# Substitutions in a minibinder against a VOC family protein

The binder covered a stretch of β-sheet on its target, a VOC family protein from Gemmatimonadota, together with neighboring loops and a helical segment. This surface mixed exposed phenylalanines and histidines with glycines and a few charged side chains. The binder, 77 residues long, met it mainly through its own strands, with a helix at one side.

Target sequence: MTAKPAAPSPSVYSIAIFVHDIGRAIEFYRDKLALPLDKQGSFGAEFFGDGTRIGVHPAVHHDARNLVGRHTGITLQVPDLLHFCGELHERGVRFVSEPTQQSWGIMAMVADPDGNVLALWEDRLPETAEHQVPIDQADGAS

Starting binder sequence: SLKIEIKEDKDENGNERLKIKFTEGDDSMELDLVQLGKYIAVTQKITFGDGSMMETPFIFPFKDEDWKQAIIDDVLN

Predicted structure:
Amino acid sequence: MTAKPAAPSPSVYSIAIFVHDIGRAIEFYRDKLALPLDKQGSFGAEFFGDGTRIGVHPAVHHDARNLVGRHTGITLQVPDLLHFCGELHERGVRFVSEPTQQSWGIMAMVADPDGNVLALWEDRLPETAEHQVPIDQADGAS
Amino acid sequence: SLKIEIKEDKDENGNERLKIKFTEGDDSMELDLVQLGKYIAVTQKITFGDGSMMETPFIFPFKDEDWKQAIIDDVLN
Repeated sequence: MTAKPAAPSPSVYSIAIFVHDIGRAIEFYRDKLALPLDKQGSFGAEFFGDGTRIGVHPAVHHDARNLVGRHTGITLQVPDLLHFCGELHERGVRFVSEPTQQSWGIMAMVADPDGNVLALWEDRLPETAEHQVPIDQADGAS
Repeated sequence: SLKIEIKEDKDENGNERLKIKFTEGDDSMELDLVQLGKYIAVTQKITFGDGSMMETPFIFPFKDEDWKQAIIDDVLN
């Protein structure tokens, strides 16, 4: 007798980002944010490929245009976020919120060329922090 | 250059449907838009130049009584 398998559960198939200009958006997501590209063409791009996909779609009708320039609710986990944000500044990425140290980690928010906003996040290191650096020792260079 | 083809018909269940196809080179995008109650269901199929495809369903809130003409105007203008 075999054990009864667990019931299947839903998964995230795709998260859509609507944009006005596909070429400019691909340059941002592929080249500036360095997201792993799966497919691209004149009418869109798909990133990540496996698991949860992020699709970049043209906003060709009114309802889709209403979704351009919004806070997407997408949070991307980035190791060494402070270093990555330095690279993003050099690449001319617009920051909605600069990276800020919090008790739970570091977070920044960036905007694509059409104003879609994504969060970038580095989790607080889970190892026991025997020497936690106090917030006042962070160089607050702004 | 961009080519746009527009067709109005009905789906298998008799729902009003708007079909729009965009073509640029070997790439294409087809929208199949159907009114379902208070929503517009959109099946978006992108065909890339290498022949691969991305097909994505979307649902948008229905806000305009003349939704087909409104979308046609948006696409063409």

All structures and binding outcomes here were predicted by computer, and none was measured. Each round made one substitution in the template, meaning the best binder so far, and was judged against it.

## Round 1: glutamate 24 to serine

Changing glutamate 24 to serine left predicted affinity about the same, and the starting design remained the template. On the binder's second strand, glutamate had rested against target Ser42 and Phe43. Serine reached only Phe43, suggesting that the lost contact contributed little.

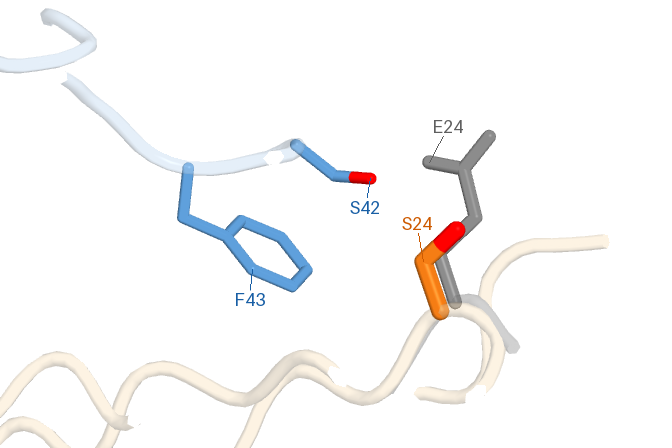
Glutamate 24 (gray) to serine (orange), with target Ser42 and Phe43 in blue. The close-ups each come from a single predicted structure, whose polar contacts are dashed; only those that persist from model to model count as bonds in the text.

## Round 2: threonine 56 to alanine

Predicted affinity increased greatly with threonine 56 to alanine, and this design became the template. On the fifth strand, threonine had touched target His57, whereas alanine touched both Phe18 and His57.

Elsewhere, binder Gln44 gained a hydrogen bond to the backbone of target Pro58, binder Ile46 reached target His57, and binder Phe48 reached target Ala45, although binder Phe58 lost target Ala16. Removing a branched, partly polar side chain probably let the two sheets settle together more snugly.

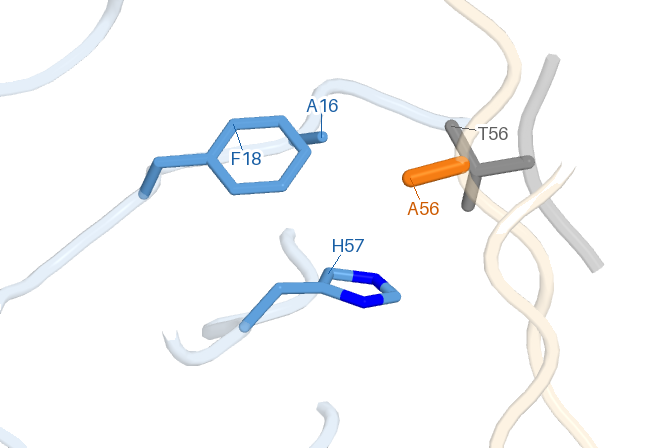
Threonine 56 to alanine, with the old binder overlaid on the new pose, beside target Ala16, Phe18 and His57.

## Round 3: isoleucine 46 to leucine

Isoleucine 46 to leucine decreased predicted affinity and was dropped. This fourth-strand residue kept target Phe43 but traded His57 for Gly44. Binder Phe48 and Met54 both lost that glycine and binder Phe58 lost target Leu67, while binder Val75 gained target His61. Moving the side chain's branch point apparently disturbed its neighbors' fit.

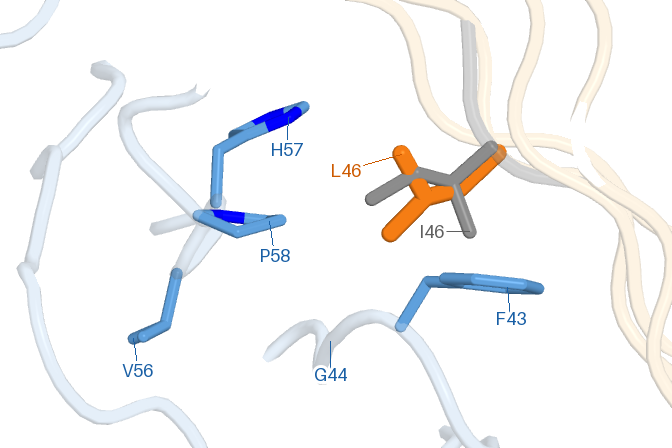
Isoleucine 46 to leucine, near target Phe43, Gly44 and His57.

## Round 4: phenylalanine 48 to tyrosine

A large decrease in predicted affinity followed phenylalanine 48 to tyrosine. From the fourth strand, phenylalanine had lain across target Lys39, Gln40, Gly41, Gly44 and Ala45. With tyrosine, the binder could not be placed reliably. Glycines let a ring approach the backbone closely, perhaps leaving no room for a hydroxyl.

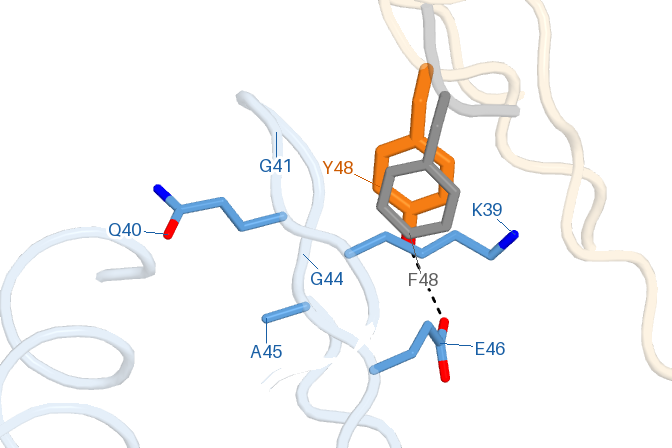
Phenylalanine 48 to tyrosine, by target Lys39, Gln40, Gly41 and Gly44.

## Round 5: phenylalanine 48 to asparagine

Phenylalanine 48 to asparagine decreased predicted affinity sharply and left the binding geometry uncertain. A small amide presumably could not cover the patch that the ring had occupied. Together, the two substitutions suggested a need for a broad, wholly nonpolar side chain, and Phe48 stayed.

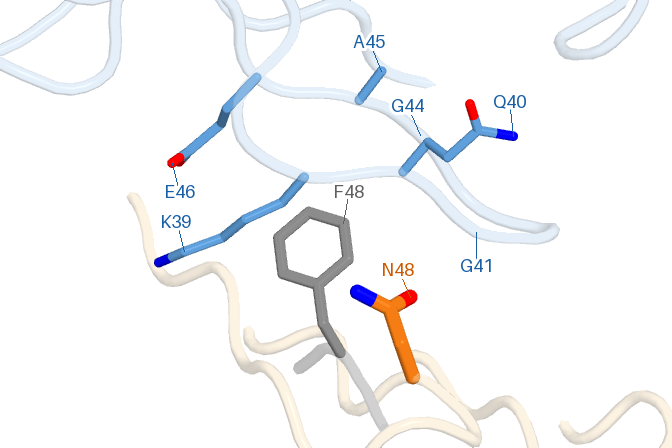
Phenylalanine 48 to asparagine, by target Lys39, Gly41, Gly44 and Ala45.

## Round 6: methionine 54 to arginine

With methionine 54 changed to arginine, predicted affinity decreased steeply. Methionine had extended from the fifth strand over target Gly44, Ala45, Glu46, Gly55 and His57, but the variant gave no dependable complex. Despite the nearby glutamate, burying a long, charged side chain here was probably costly.

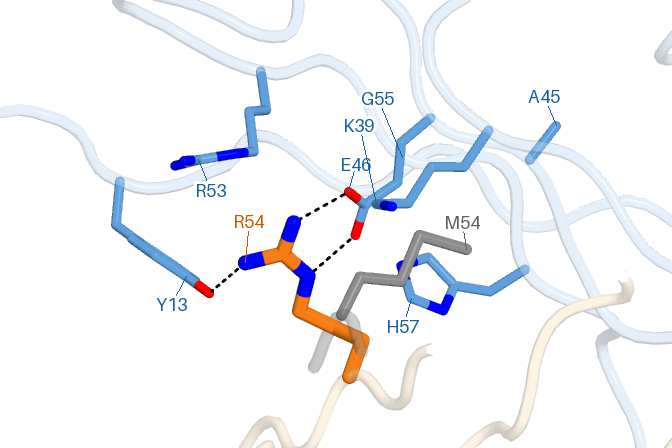
Methionine 54 to arginine, among target Ala45, Glu46, Arg53 and His57.

## Round 7: glutamine 44 to isoleucine

Glutamine 44 to isoleucine brought a large decrease in predicted affinity. The fourth-strand glutamine had donated a hydrogen bond to the backbone of target Pro58, which an isoleucine side chain cannot do. That loss was a plausible cause, though the new complex was too uncertain to inspect.

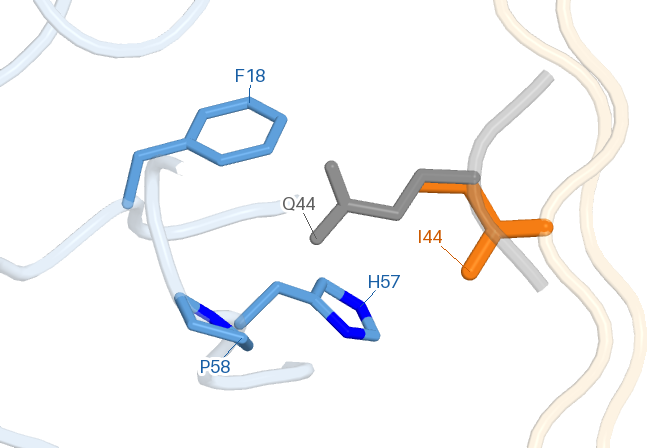
Glutamine 44 to isoleucine, facing target Phe18, His57 and Pro58.

## Round 8: aspartate 74 to tyrosine

Predicted affinity decreased on changing aspartate 74 to tyrosine, so aspartate stayed. From the binder's helix, it had touched target His61 and His62 and hydrogen-bonded to the latter's backbone. Tyrosine kept both neighbors and added target Val60 but lost the bond, which seemingly mattered more than the extra packing.

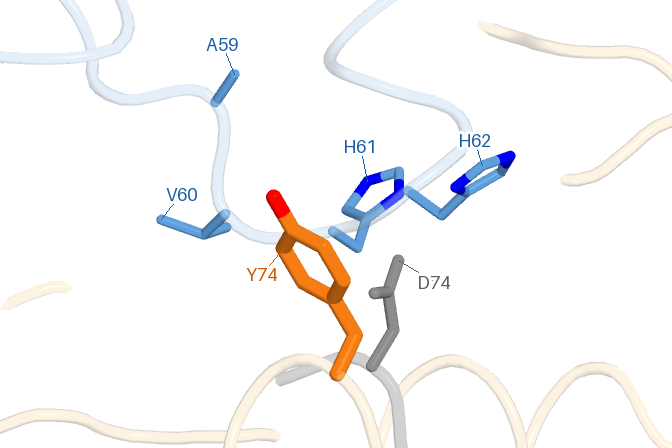
Aspartate 74 to tyrosine, alongside target Val60, His61 and His62.

## Round 9: threonine 23 to aspartate

Threonine 23 to aspartate made no appreciable difference to predicted affinity and was not kept. Both residues only grazed target Phe43. Side chains alternate sides along a strand, so this one, between the binder's contacting Phe22 and Glu24, probably pointed away.

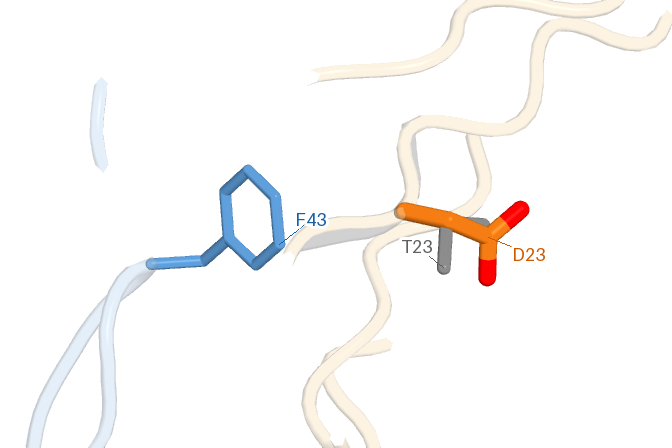
Threonine 23 to aspartate, with target Phe43.

## Round 10: isoleucine 71 to valine

Shortening isoleucine 71 to valine decreased predicted affinity, and the template stood. Isoleucine had reached from the helix to target His61, while valine made no lasting target contact. Binder Phe60 also lost that histidine, although binder Val75 gained it. One extra carbon evidently helped organize the packing there.

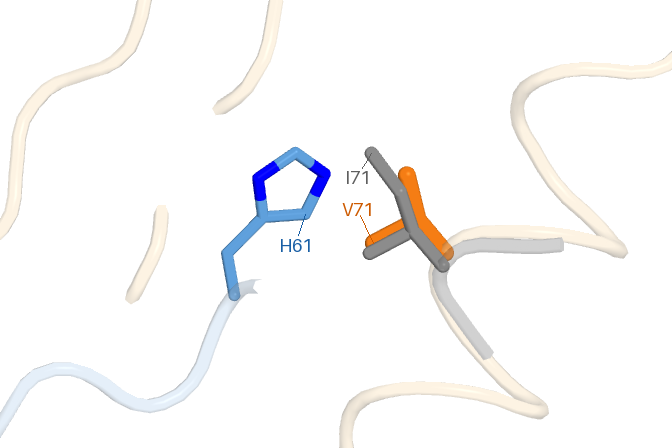
Isoleucine 71 to valine, opposite target His61.

## Round 11: leucine 31 to histidine

Leucine 31 to histidine gave a decrease in predicted affinity and was set aside. Either residue touched target Val60 from the third strand. Binder Gln44 gained packing against target Pro58, while binder Ile46 lost target His57. A polar ring was probably a poorer partner for the nonpolar valine.

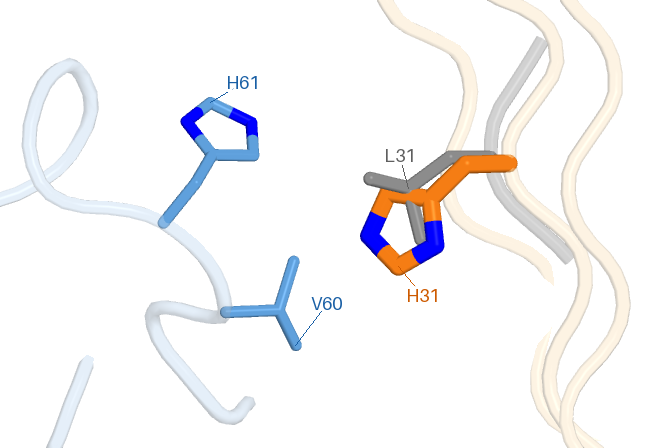
Leucine 31 to histidine, next to target Val60 and His61.

## Round 12: methionine 54 to tyrosine

Predicted affinity decreased greatly with methionine 54 to tyrosine. No trustworthy arrangement replaced methionine's fit against the target sheet around Gly44 and Gly55. Tyrosine, like arginine, is bulkier and more polar, so the site appeared to prefer a slim, flexible, nonpolar chain. Met54 remained.

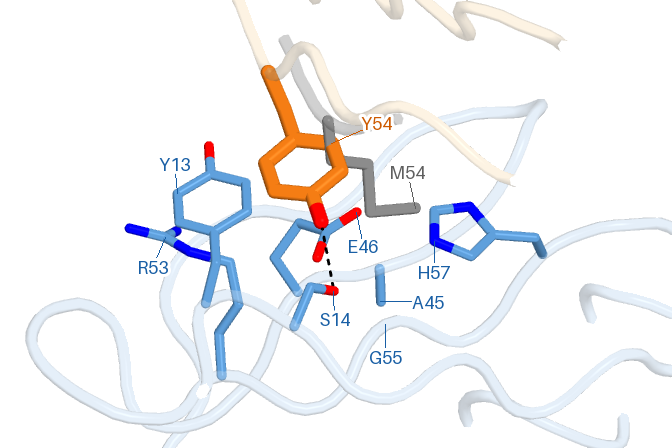
Methionine 54 to tyrosine, among target Ala45, Glu46, Gly55 and His57.

## Round 13: glutamine 44 to asparagine

Trimming glutamine 44 to asparagine decreased predicted affinity, and glutamine was retained. The shorter amide hydrogen-bonded to target His57 instead of the Pro58 backbone. The penalty was milder than with isoleucine, suggesting that both polarity and reach counted.

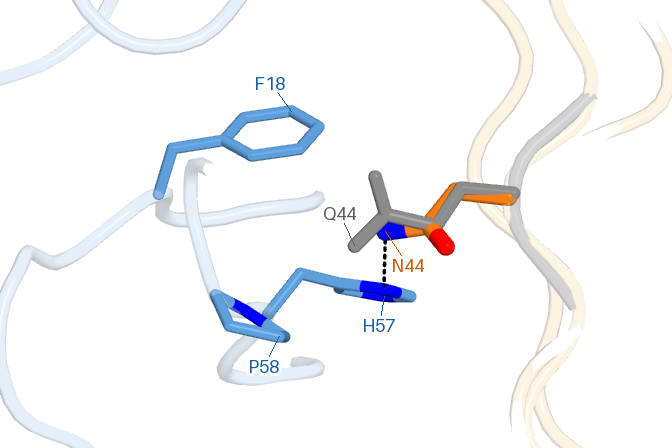
Glutamine 44 to asparagine, facing target Phe18, His57 and Pro58.

## Round 14: methionine 29 to phenylalanine

Methionine 29 to phenylalanine decreased predicted affinity and went no further. Both third-strand residues touched target Phe43, Pro58 and Val60. However, binder Ile46, Met54 and Phe60 lost target His57, Gly44 and His61, respectively, while binder Val75 gained His61. The rigid ring may have nudged the wider interface out of position.

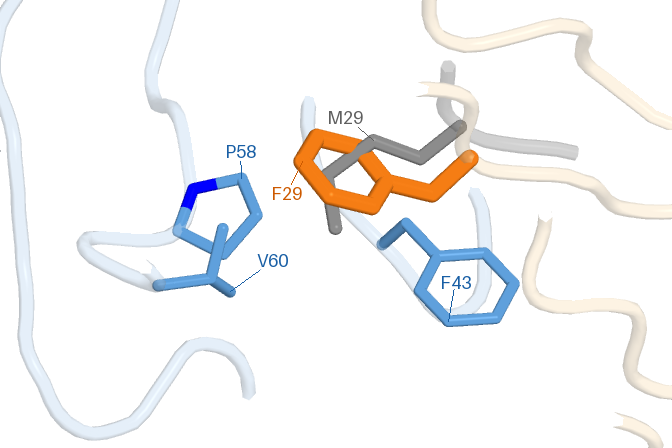
Methionine 29 to phenylalanine, against target Phe43, Pro58 and Val60.

## Round 15: glutamate 55 to valine

Predicted affinity held roughly steady with glutamate 55 to valine, leaving the template as it was. Either side chain at this fifth-strand position scarcely met target Ser14 and His57, so removing the charge probably had little to disrupt.

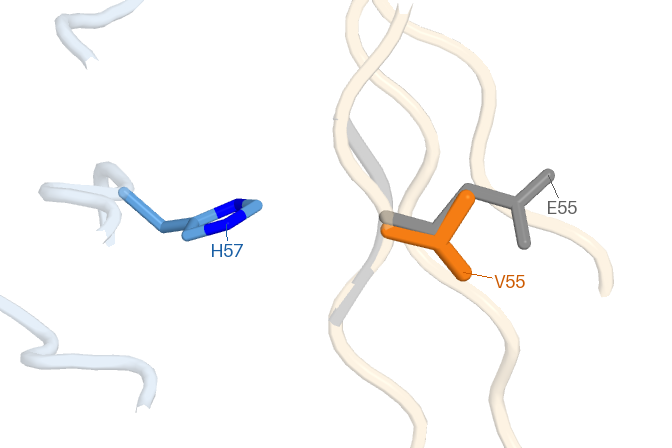
Glutamate 55 to valine, with target His57.

## Round 16: glutamate 55 to glutamine

Glutamate 55 to glutamine left predicted affinity essentially unchanged and was not adopted. Contact with target Ser14 and His57 remained marginal. Charged, neutral polar and nonpolar residues had now fared alike, even between two sensitive binder positions.

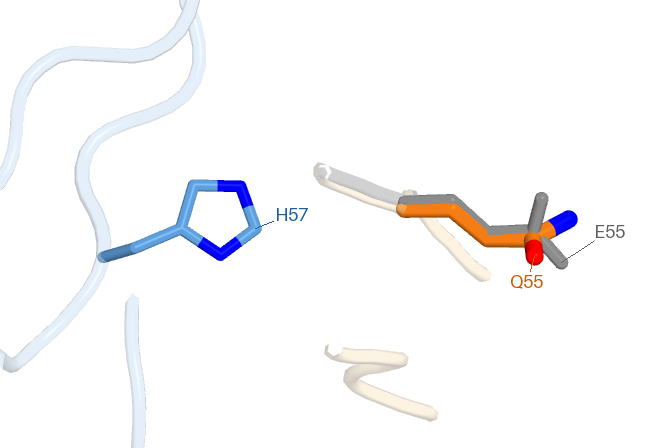
Glutamate 55 to glutamine, with target His57.

## Round 17: phenylalanine 58 to tyrosine

Phenylalanine 58 to tyrosine increased predicted affinity and joined Ala56 in the template. The fifth-strand ring kept its contacts with target Phe18, Ala64 and Leu67, and added packing and a hydrogen bond with target His61. The same substitution had been costly at binder position 48, but here the hydroxyl found a partner, which likely explained the gain.

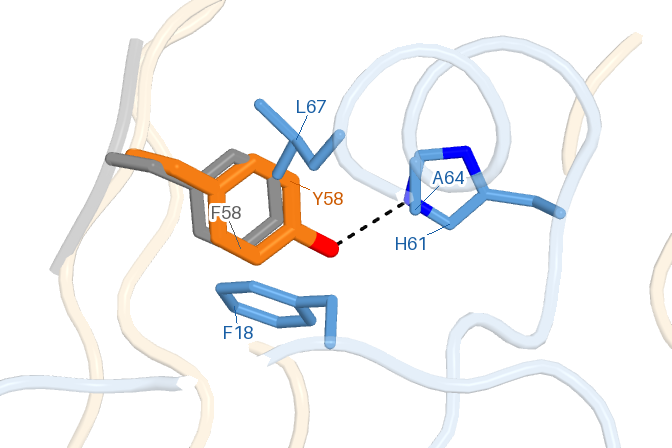
Phenylalanine 58 to tyrosine, amid target Phe18, His61, Ala64 and Leu67.

## Round 18: glutamate 24 to lysine

Switching glutamate 24 to lysine hardly altered predicted affinity, so the new template kept glutamate. Both lay against target Ser42 and Phe43. Since these partners are uncharged and serine had also been tolerated, neither charge nor length seemed important.

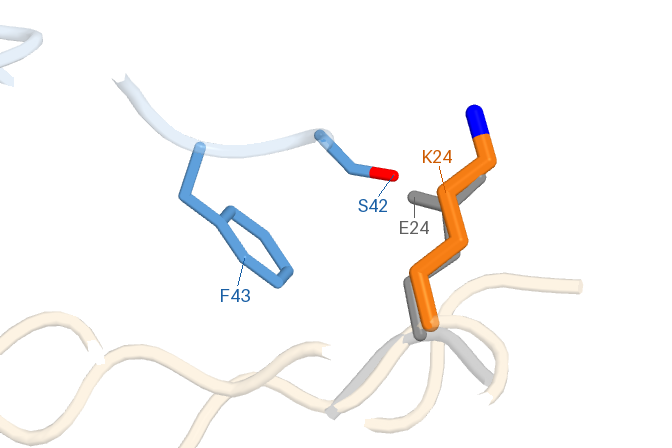
Glutamate 24 to lysine, beside target Ser42 and Phe43.

## Round 19: alanine 56 to methionine

Alanine 56 to methionine caused a large decrease in predicted affinity and was discarded. Methionine kept target Phe18 and His57 and even added Ala16. Like threonine, it probably propped the sheets apart, so touching more of the target did not mean fitting it better.

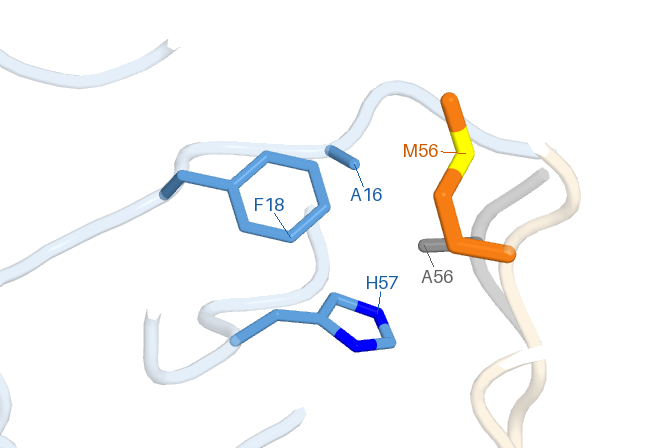
Alanine 56 to methionine, beside target Ala16, Phe18 and His57.

## The final design

The best design carried threonine 56 to alanine and phenylalanine 58 to tyrosine. Its predicted affinity had increased greatly over the start, and its interface was modelled with confidence.

Final binder sequence: SLKIEIKEDKDENGNERLKIKFTEGDDSMELDLVQLGKYIAVTQKITFGDGSMMEAPYIFPFKDEDWKQAIIDDVLN

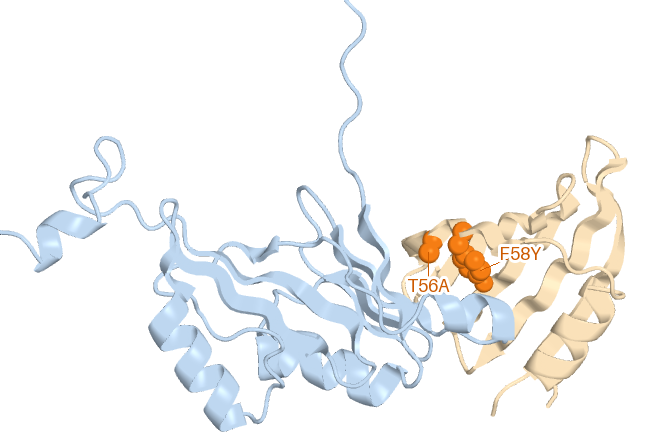
The final complex, with the target pale blue, the binder pale orange, and binder Ala56 and Tyr58 as orange spheres.

## What this target wanted from a binder

The predictions favored a close fit by the binder's fourth and fifth strands. Small Ala56 suited target Phe18 and His57, while binder Phe48 and Met54 supplied a nonpolar ring and a flexible chain for the target's glycine-rich patch. Binder Gln44 had the reach to hydrogen-bond to the backbone of target Pro58, and binder Tyr58 offered a hydroxyl to target His61.

Around this center, the predictions preferred nonpolar binder Met29, Leu31 and Ile46 at the patch formed by target Phe43 and Val60. On the binder's helix, they favored Ile71 against target His61 and Asp74 bonded to the backbone of target His62. Binder positions 23, 24 and 55 tolerated everything tried.

The changes to avoid, as modelled, were extra bulk at binder positions 54 and 56, polar groups at 31, 48 and 54, altered shapes at 29, 46 and 71, and loss of the hydrogen bonds from 44 and 74 to the target backbone.